Researcher: The target is the Type VII secretion system protein EssD-like domain-containing protein from an unclassified Flavobacterium, possibly just one domain of it.

Target sequence: MKKIFYFLFFLISVAMNAQNEPYDFSDLDTREKVISKAKTSSALQRNLLISEEFNGKDEFMNIVYITKEAAEKKLKIEERIIESLNQGKELSIQINPIYKGKSFVPEKIIIQISGDENFTEEILVW

Starting nanobody, numbered sequentially: EVQLVESGGGLVQTGGSLRLSCTASGSISIFSAMGWYRQVPGTQYELVAGILSNDKADYEDSVKGRFTISRDNAKNTLYLQMNSLKPEDTGMYYCAGLDPSGASTSWGQGTQVTVSS

Modeller: All structures and binding effects here are inferred by computation, and none is observed.

Researcher: The first trial is G97Y in the binder's CDR3, where the glycine only grazes target Met61. What happens?

Modeller: Predicted binding is weaker. The tyrosine hardly reaches Met61 either, but CDR1 contacts shift: binder Ser32 loses target Pro97, Ser29 hydrogen-bonds to target Asn96, and Phe31 meets target Asn96 and Ile98. The ring may disturb the neighbouring loop. The starting design remains the reference.

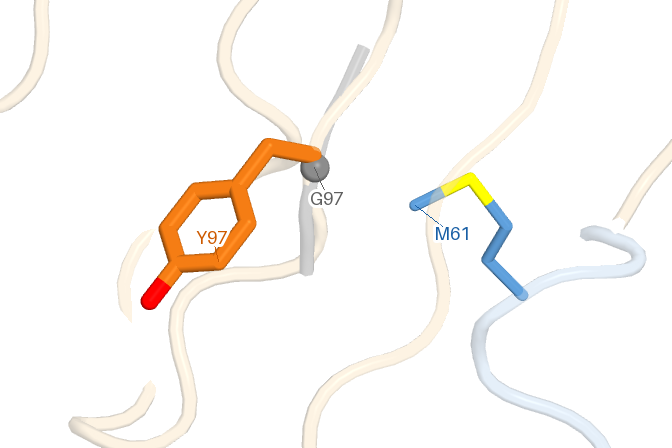
G97Y beside target Met61, with the old side chain gray, the new one orange and target residues blue. Throughout, dashed lines are the polar contacts of just the one model drawn; some don't hold up in repeat predictions, and the text doesn't count them.

Researcher: What about L52S+D58I in CDR2? Leu52 rests against target Tyr99 and Phe104, while Asp58 touches target Phe60 and forms a salt bridge with Arg31.

Modeller: The pair ranks far worse, with no reliable binding pose. Serine offers the aromatic rings little hydrophobic surface, and isoleucine cannot pair with arginine's charge. Either could be responsible.

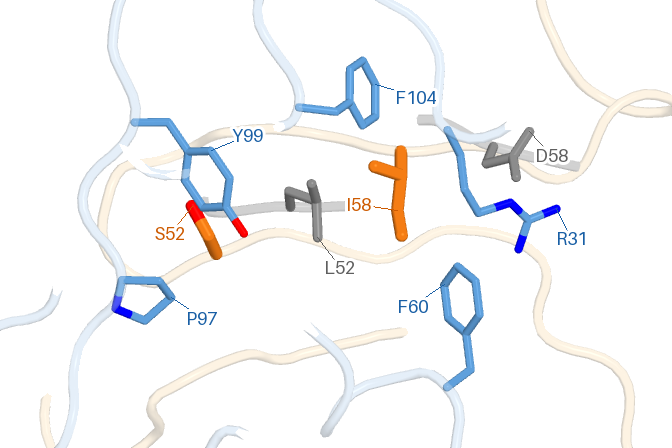
L52S+D58I with target Arg31, Phe60, Tyr99 and Phe104.

Researcher: Take G35L+L52R+S101L. Gly35 in CDR1 skims target Met61, Leu52 has its aromatic partners, and Ser101 in CDR3 brushes target Ile50 and Ile93.

Modeller: Predicted binding is greatly reduced, and the binder's placement becomes uncertain. Arginine would bring charge into a hydrophobic contact, and either new leucine might crowd its surroundings, but their effects cannot be separated.

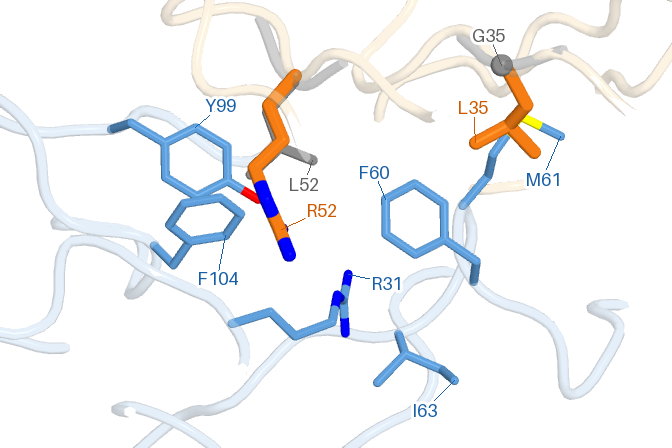
L52R and G35L overlaid on the reference pose, near target Phe60, Met61, Tyr99 and Phe104.

Researcher: How does D58H+P100V fare? Asp58 has its salt bridge to target Arg31. Pro100, in CDR3, lies against target Gln94 and Asn96 and makes a backbone-to-backbone hydrogen bond with Ile95.

Modeller: The modelled interaction gets much stronger, and this becomes the reference. His58 gives up the salt bridge but still touches target Arg31 and Phe60, and adds Phe104. Val100 keeps the backbone bond and contacts target Ile95 and Asn96, while binder Ala103 reaches target Ile50. A histidine ring plausibly suits the aromatic patch, and valine favors the extended shape needed alongside a target strand. This trial alone cannot divide the credit.

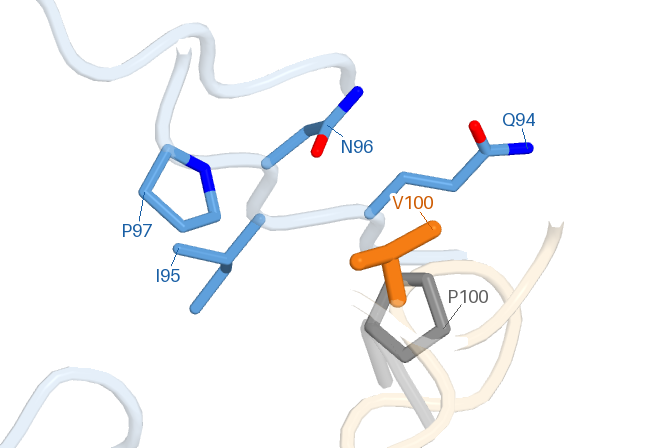
P100V alongside target Gln94, Ile95, Asn96 and Pro97.

Researcher: And L52D+S101W? In this reference, Leu52 contacts target Phe60, Tyr99 and Phe104, and Ser101 lightly touches target Ile93 and Gln94.

Modeller: This is expected to reduce affinity sharply, and no dependable pose emerges. Burying aspartate among aromatic rings would be costly, and tryptophan may be too large beside the strand. Leu52 seems worth keeping, although each replacement of it comes with other changes.

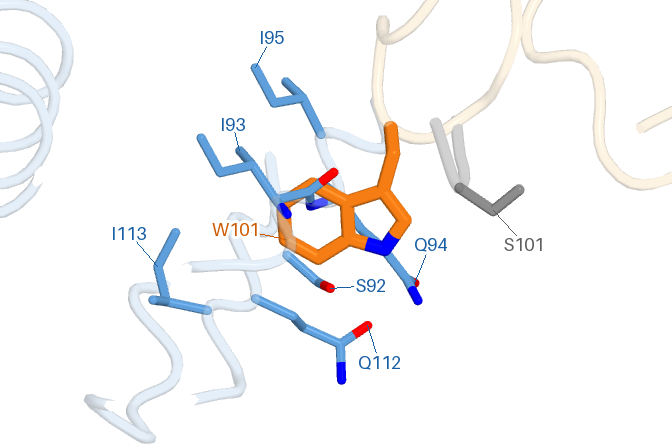
S101W overlaid on the reference pose, near target Ile93, Gln94 and Ile95.

Researcher: Consider G50L+S101A. Gly50 in CDR2 just reaches target Phe60, and Ser101 has only its slight contact with the target strand.

Modeller: It ranks far worse. Leu50 does contact target Phe60 and Met61, and Ala101 meets Gln94, but binder Ala96 loses Met61. The leucine may push Met61 out of its resting place, though the alanine's share is unknown.

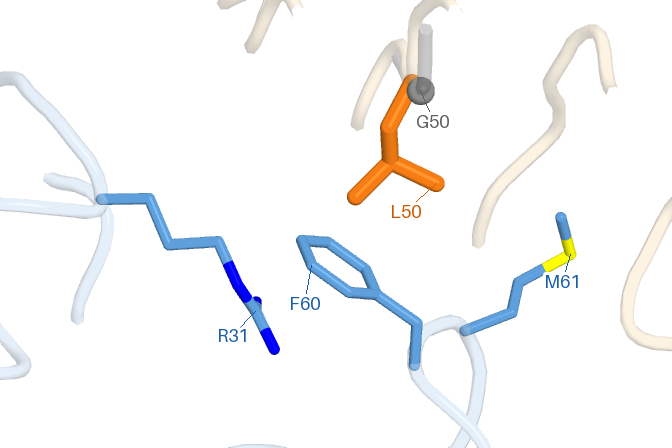
G50L with target Arg31, Phe60 and Met61.

Researcher: What comes of G35Q+V100Y? Gly35 is at the edge of target Met61, and Val100 holds against target Ile95 and Asn96.

Modeller: Predicted binding is much weaker, without a trustworthy pose. Glutamine could intrude on the space around Met61, or tyrosine could fit poorly along the strand. The reference keeps its glycine and valine.

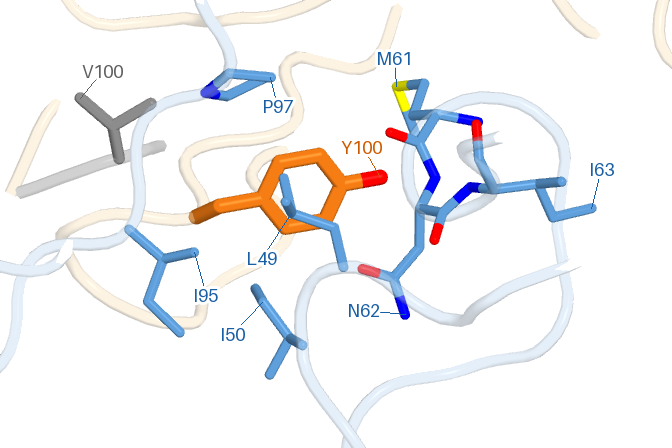
V100Y overlaid on the reference pose, with target residues including Ile50, Met61, Ile95 and Pro97.

Researcher: Suppose V100P restores the proline while His58 stays. The valine touches target Ile95 and Asn96 and shares the backbone bond with Ile95.

Modeller: The modelled interaction gets weaker. Proline retains the hydrogen bond and the Asn96 contact but no longer nestles against Ile95. This isolates a contribution from valine, probably through its closer fit to the strand, so Val100 stays.

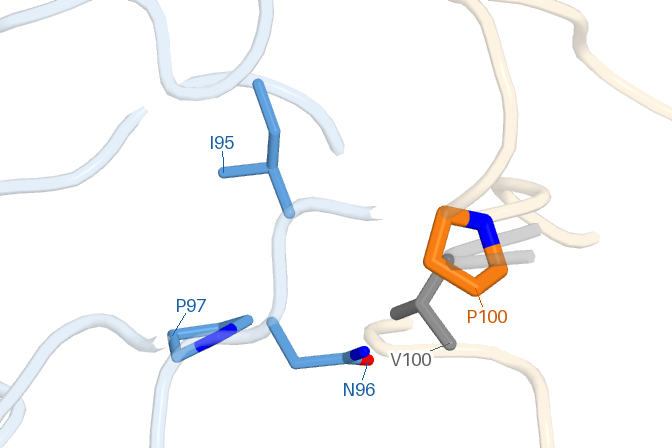
V100P beside target Ile95, Asn96 and Pro97.

Researcher: How about G50F+H58K? Gly50 grazes target Phe60, and His58 sits against target Arg31, Phe60 and Phe104.

Modeller: Predicted binding is heavily reduced, and the complex has no well-defined arrangement. Phenylalanine may leave the target's Phe60 too little room, while lysine would replace a ring with a positive charge next to Arg31. Both could hurt.

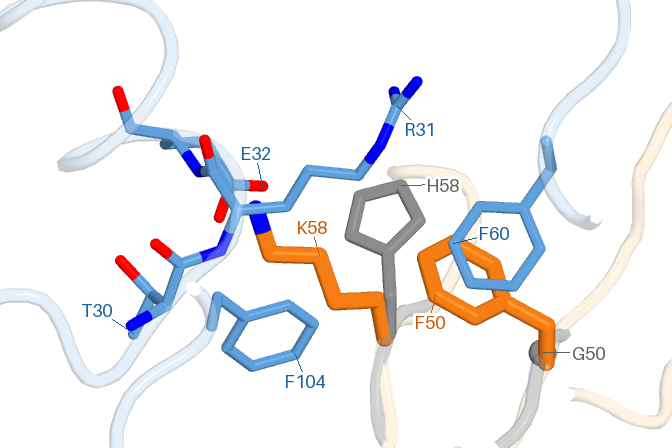
G50F+H58K overlaid on the reference pose, near target Arg31, Glu32, Phe60 and Phe104.

Researcher: What does G50R do alone, at that same glycine beside target Phe60?

Modeller: It ranks far worse, again with no credible pose. Here position 50 alone is responsible. Since the variants with leucine and phenylalanine also lose ground, size is the likely common problem, perhaps compounded here by buried charge.

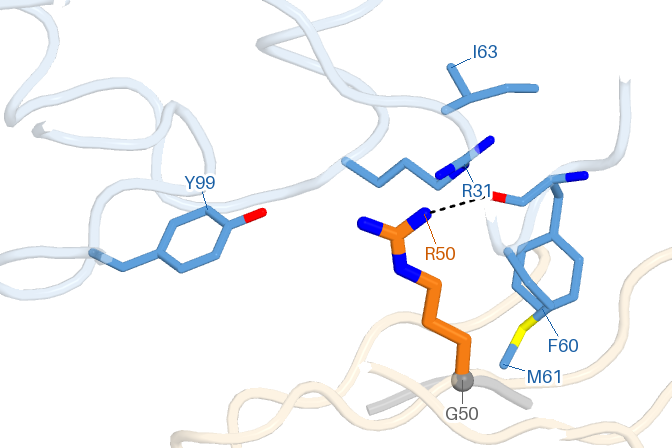
G50R with target Arg31, Phe60, Met61, Ile63 and Tyr99.

Researcher: Then A96Y, at the base of CDR3, where the alanine's methyl group meets target Met61?

Modeller: The replacement is expected to reduce affinity greatly, and the binder finds no convincing position. Binder Ala33, Tyr37, Ala96 and Leu98 surround Met61 in the reference, so a tyrosine here probably fills space the methionine needs.

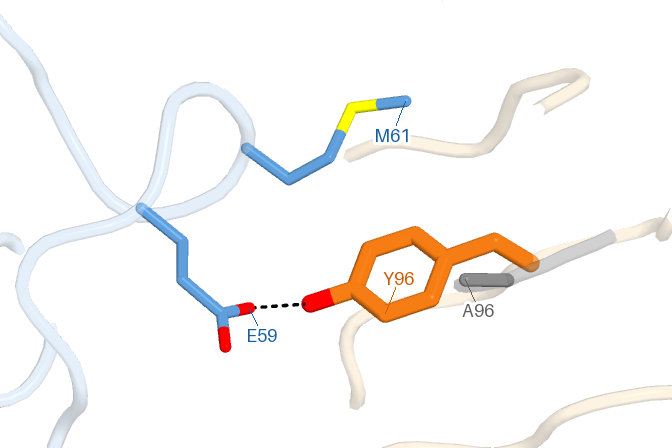
A96Y beside target Glu59 and Met61.

Researcher: What is the effect of G102R? This CDR3 glycine makes only glancing contact with target Ile93.

Modeller: Predicted binding is improved, and Arg102 joins the reference. The arginine is just as marginally in touch with Ile93, and binder Leu98 loses target Asn62, so the contacts do not explain the gain. Replacing a flexible glycine might steady the loop, but that is conjecture.

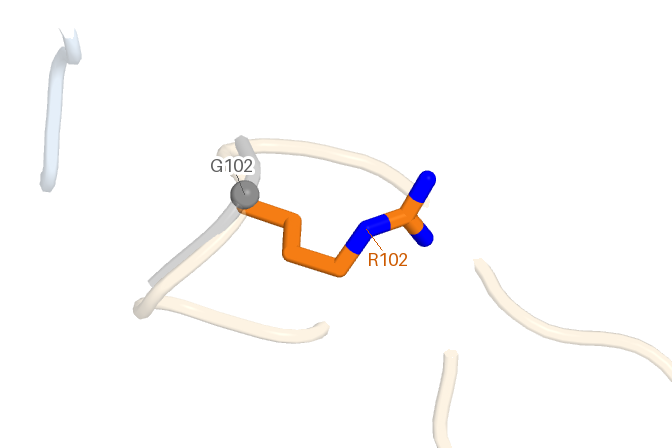
G102R, with no target residue close enough to be drawn.

Researcher: And S101V next door, where the serine skims target Ile93 and Gln94?

Modeller: Predicted binding is essentially unchanged. Valine touches the same residues just as lightly, while binder Leu98 gains target Leu49 and recovers Asn62. This peripheral position seems to tolerate a small branched side chain, but the reference keeps serine.

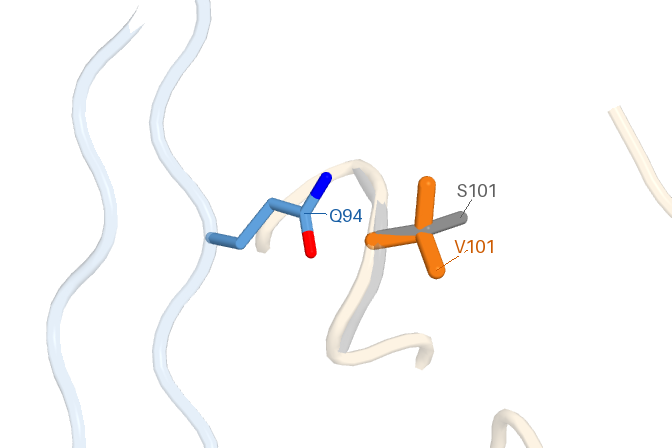
S101V beside target Gln94.

Researcher: Take A33V+A57L. Ala33 in CDR1 lies against target Met61, and Ala57 in CDR2 only brushes target Phe104.

Modeller: The modelled interaction gets far weaker, and the pose is unresolved. Even valine may overfill the space around Met61, or leucine may disturb CDR2 near Phe104. Neither can be singled out, and both alanines stay.

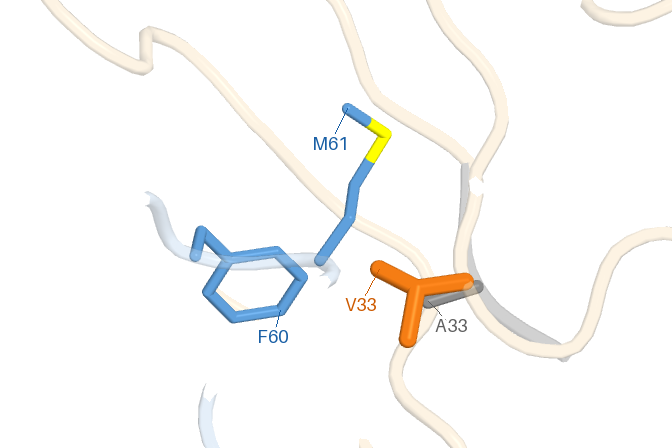
A33V overlaid on the reference pose, near target Phe60 and Met61.

Researcher: What about G50V, putting a compact branched side chain where the glycine grazes target Phe60?

Modeller: Predicted binding is weaker, though the drop is less severe than with arginine. Val50 contacts target Phe60 and Met61, but binder Leu52 loses Phe60 and Ala96 loses Met61. The new contacts seem to displace existing ones, which fits every replacement tried here: glycine probably helps by leaving room.

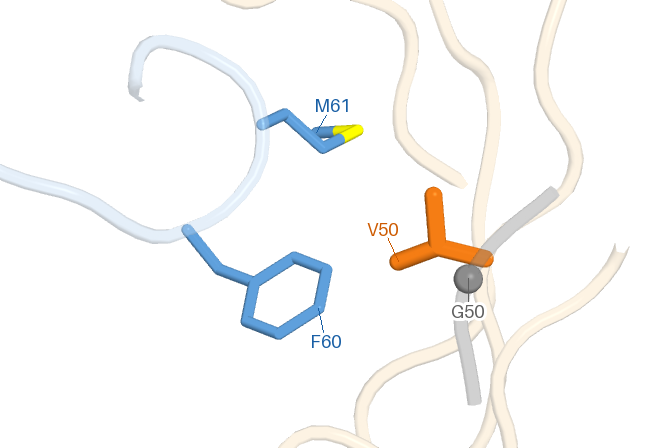
G50V with target Phe60 and Met61.

Researcher: How does S29L+I30V+S101T compare? Ser29 and Ile30 in CDR1 have no lasting contact with the target, and Ser101 lightly touches target Ile93 and Gln94.

Modeller: It ranks better and becomes the reference. Leu29 and Val30 still make no consistent contact, and Thr101 stays peripheral. Elsewhere, binder Tyr37 gains a hydrogen bond to the backbone of target Phe60, and Leu98 reaches target Leu49 and Asn62. Those Leu98 contacts also appear with S101V without a benefit, so they are unlikely to be the whole reason. The gain may be indirect, and it belongs to the combination.

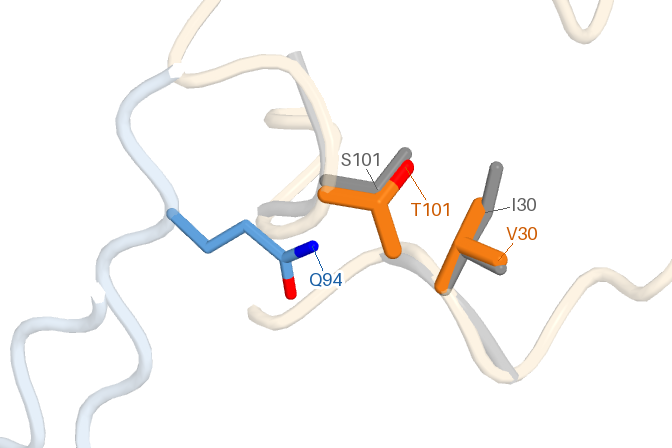
S101T and I30V, with target Gln94.

Researcher: Which design is best overall?

Modeller: That one, carrying S29L+I30V+D58H+P100V+S101T+G102R. Its predicted binding is far stronger than the starting design's, and its interface is modelled with confidence.

Final sequence: EVQLVESGGGLVQTGGSLRLSCTASGSILVFSAMGWYRQVPGTQYELVAGILSNDKAHYEDSVKGRFTISRDNAKNTLYLQMNSLKPEDTGMYYCAGLDVTRASTSWGQGTQVTVSS

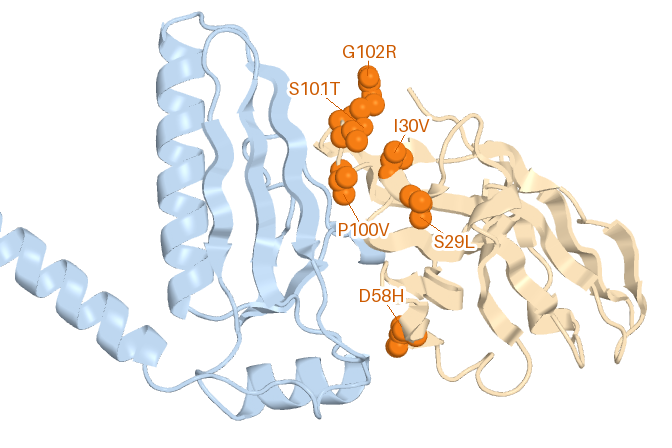
The final complex, with the target pale blue, the binder pale orange and side chains that differ from the start as orange spheres.

Researcher: What does this target want from a binder?

Modeller: The predictions favor a roomy hydrophobic seat for the target's helical Phe60 and Met61. Binder Leu47, Tyr37 and Leu98 supply larger contacting side chains, while Ala33, Ala96, Gly50 and probably Gly35 should stay small.

In CDR2, they favor hydrophobic Leu52 against target Phe60, Tyr99 and Phe104, with the His58 ring beside Arg31, Phe60 and Phe104. In CDR3, they favor a compact, branched Val100 whose backbone bonds to target Ile95. Arg102 is preferred to glycine for unclear reasons, and position 101 accepts serine, valine or threonine.

Polar contacts complete the modelled interface, though no trial probes them. Binder Asn54 bonds to the backbone of target Gly101 and Ser103, Lys56 to that of Asp29, and Thr105 and Trp107 to Glu59. Binder Lys64 forms a salt bridge with target Glu32, although binder Asp61 brings a like charge close to that glutamate.

The predictions most clearly disfavor added bulk at binder positions 50 and 96, tyrosine at 97 and proline at 100. Polar or charged residues at 52 also look risky, on evidence from combined replacements only.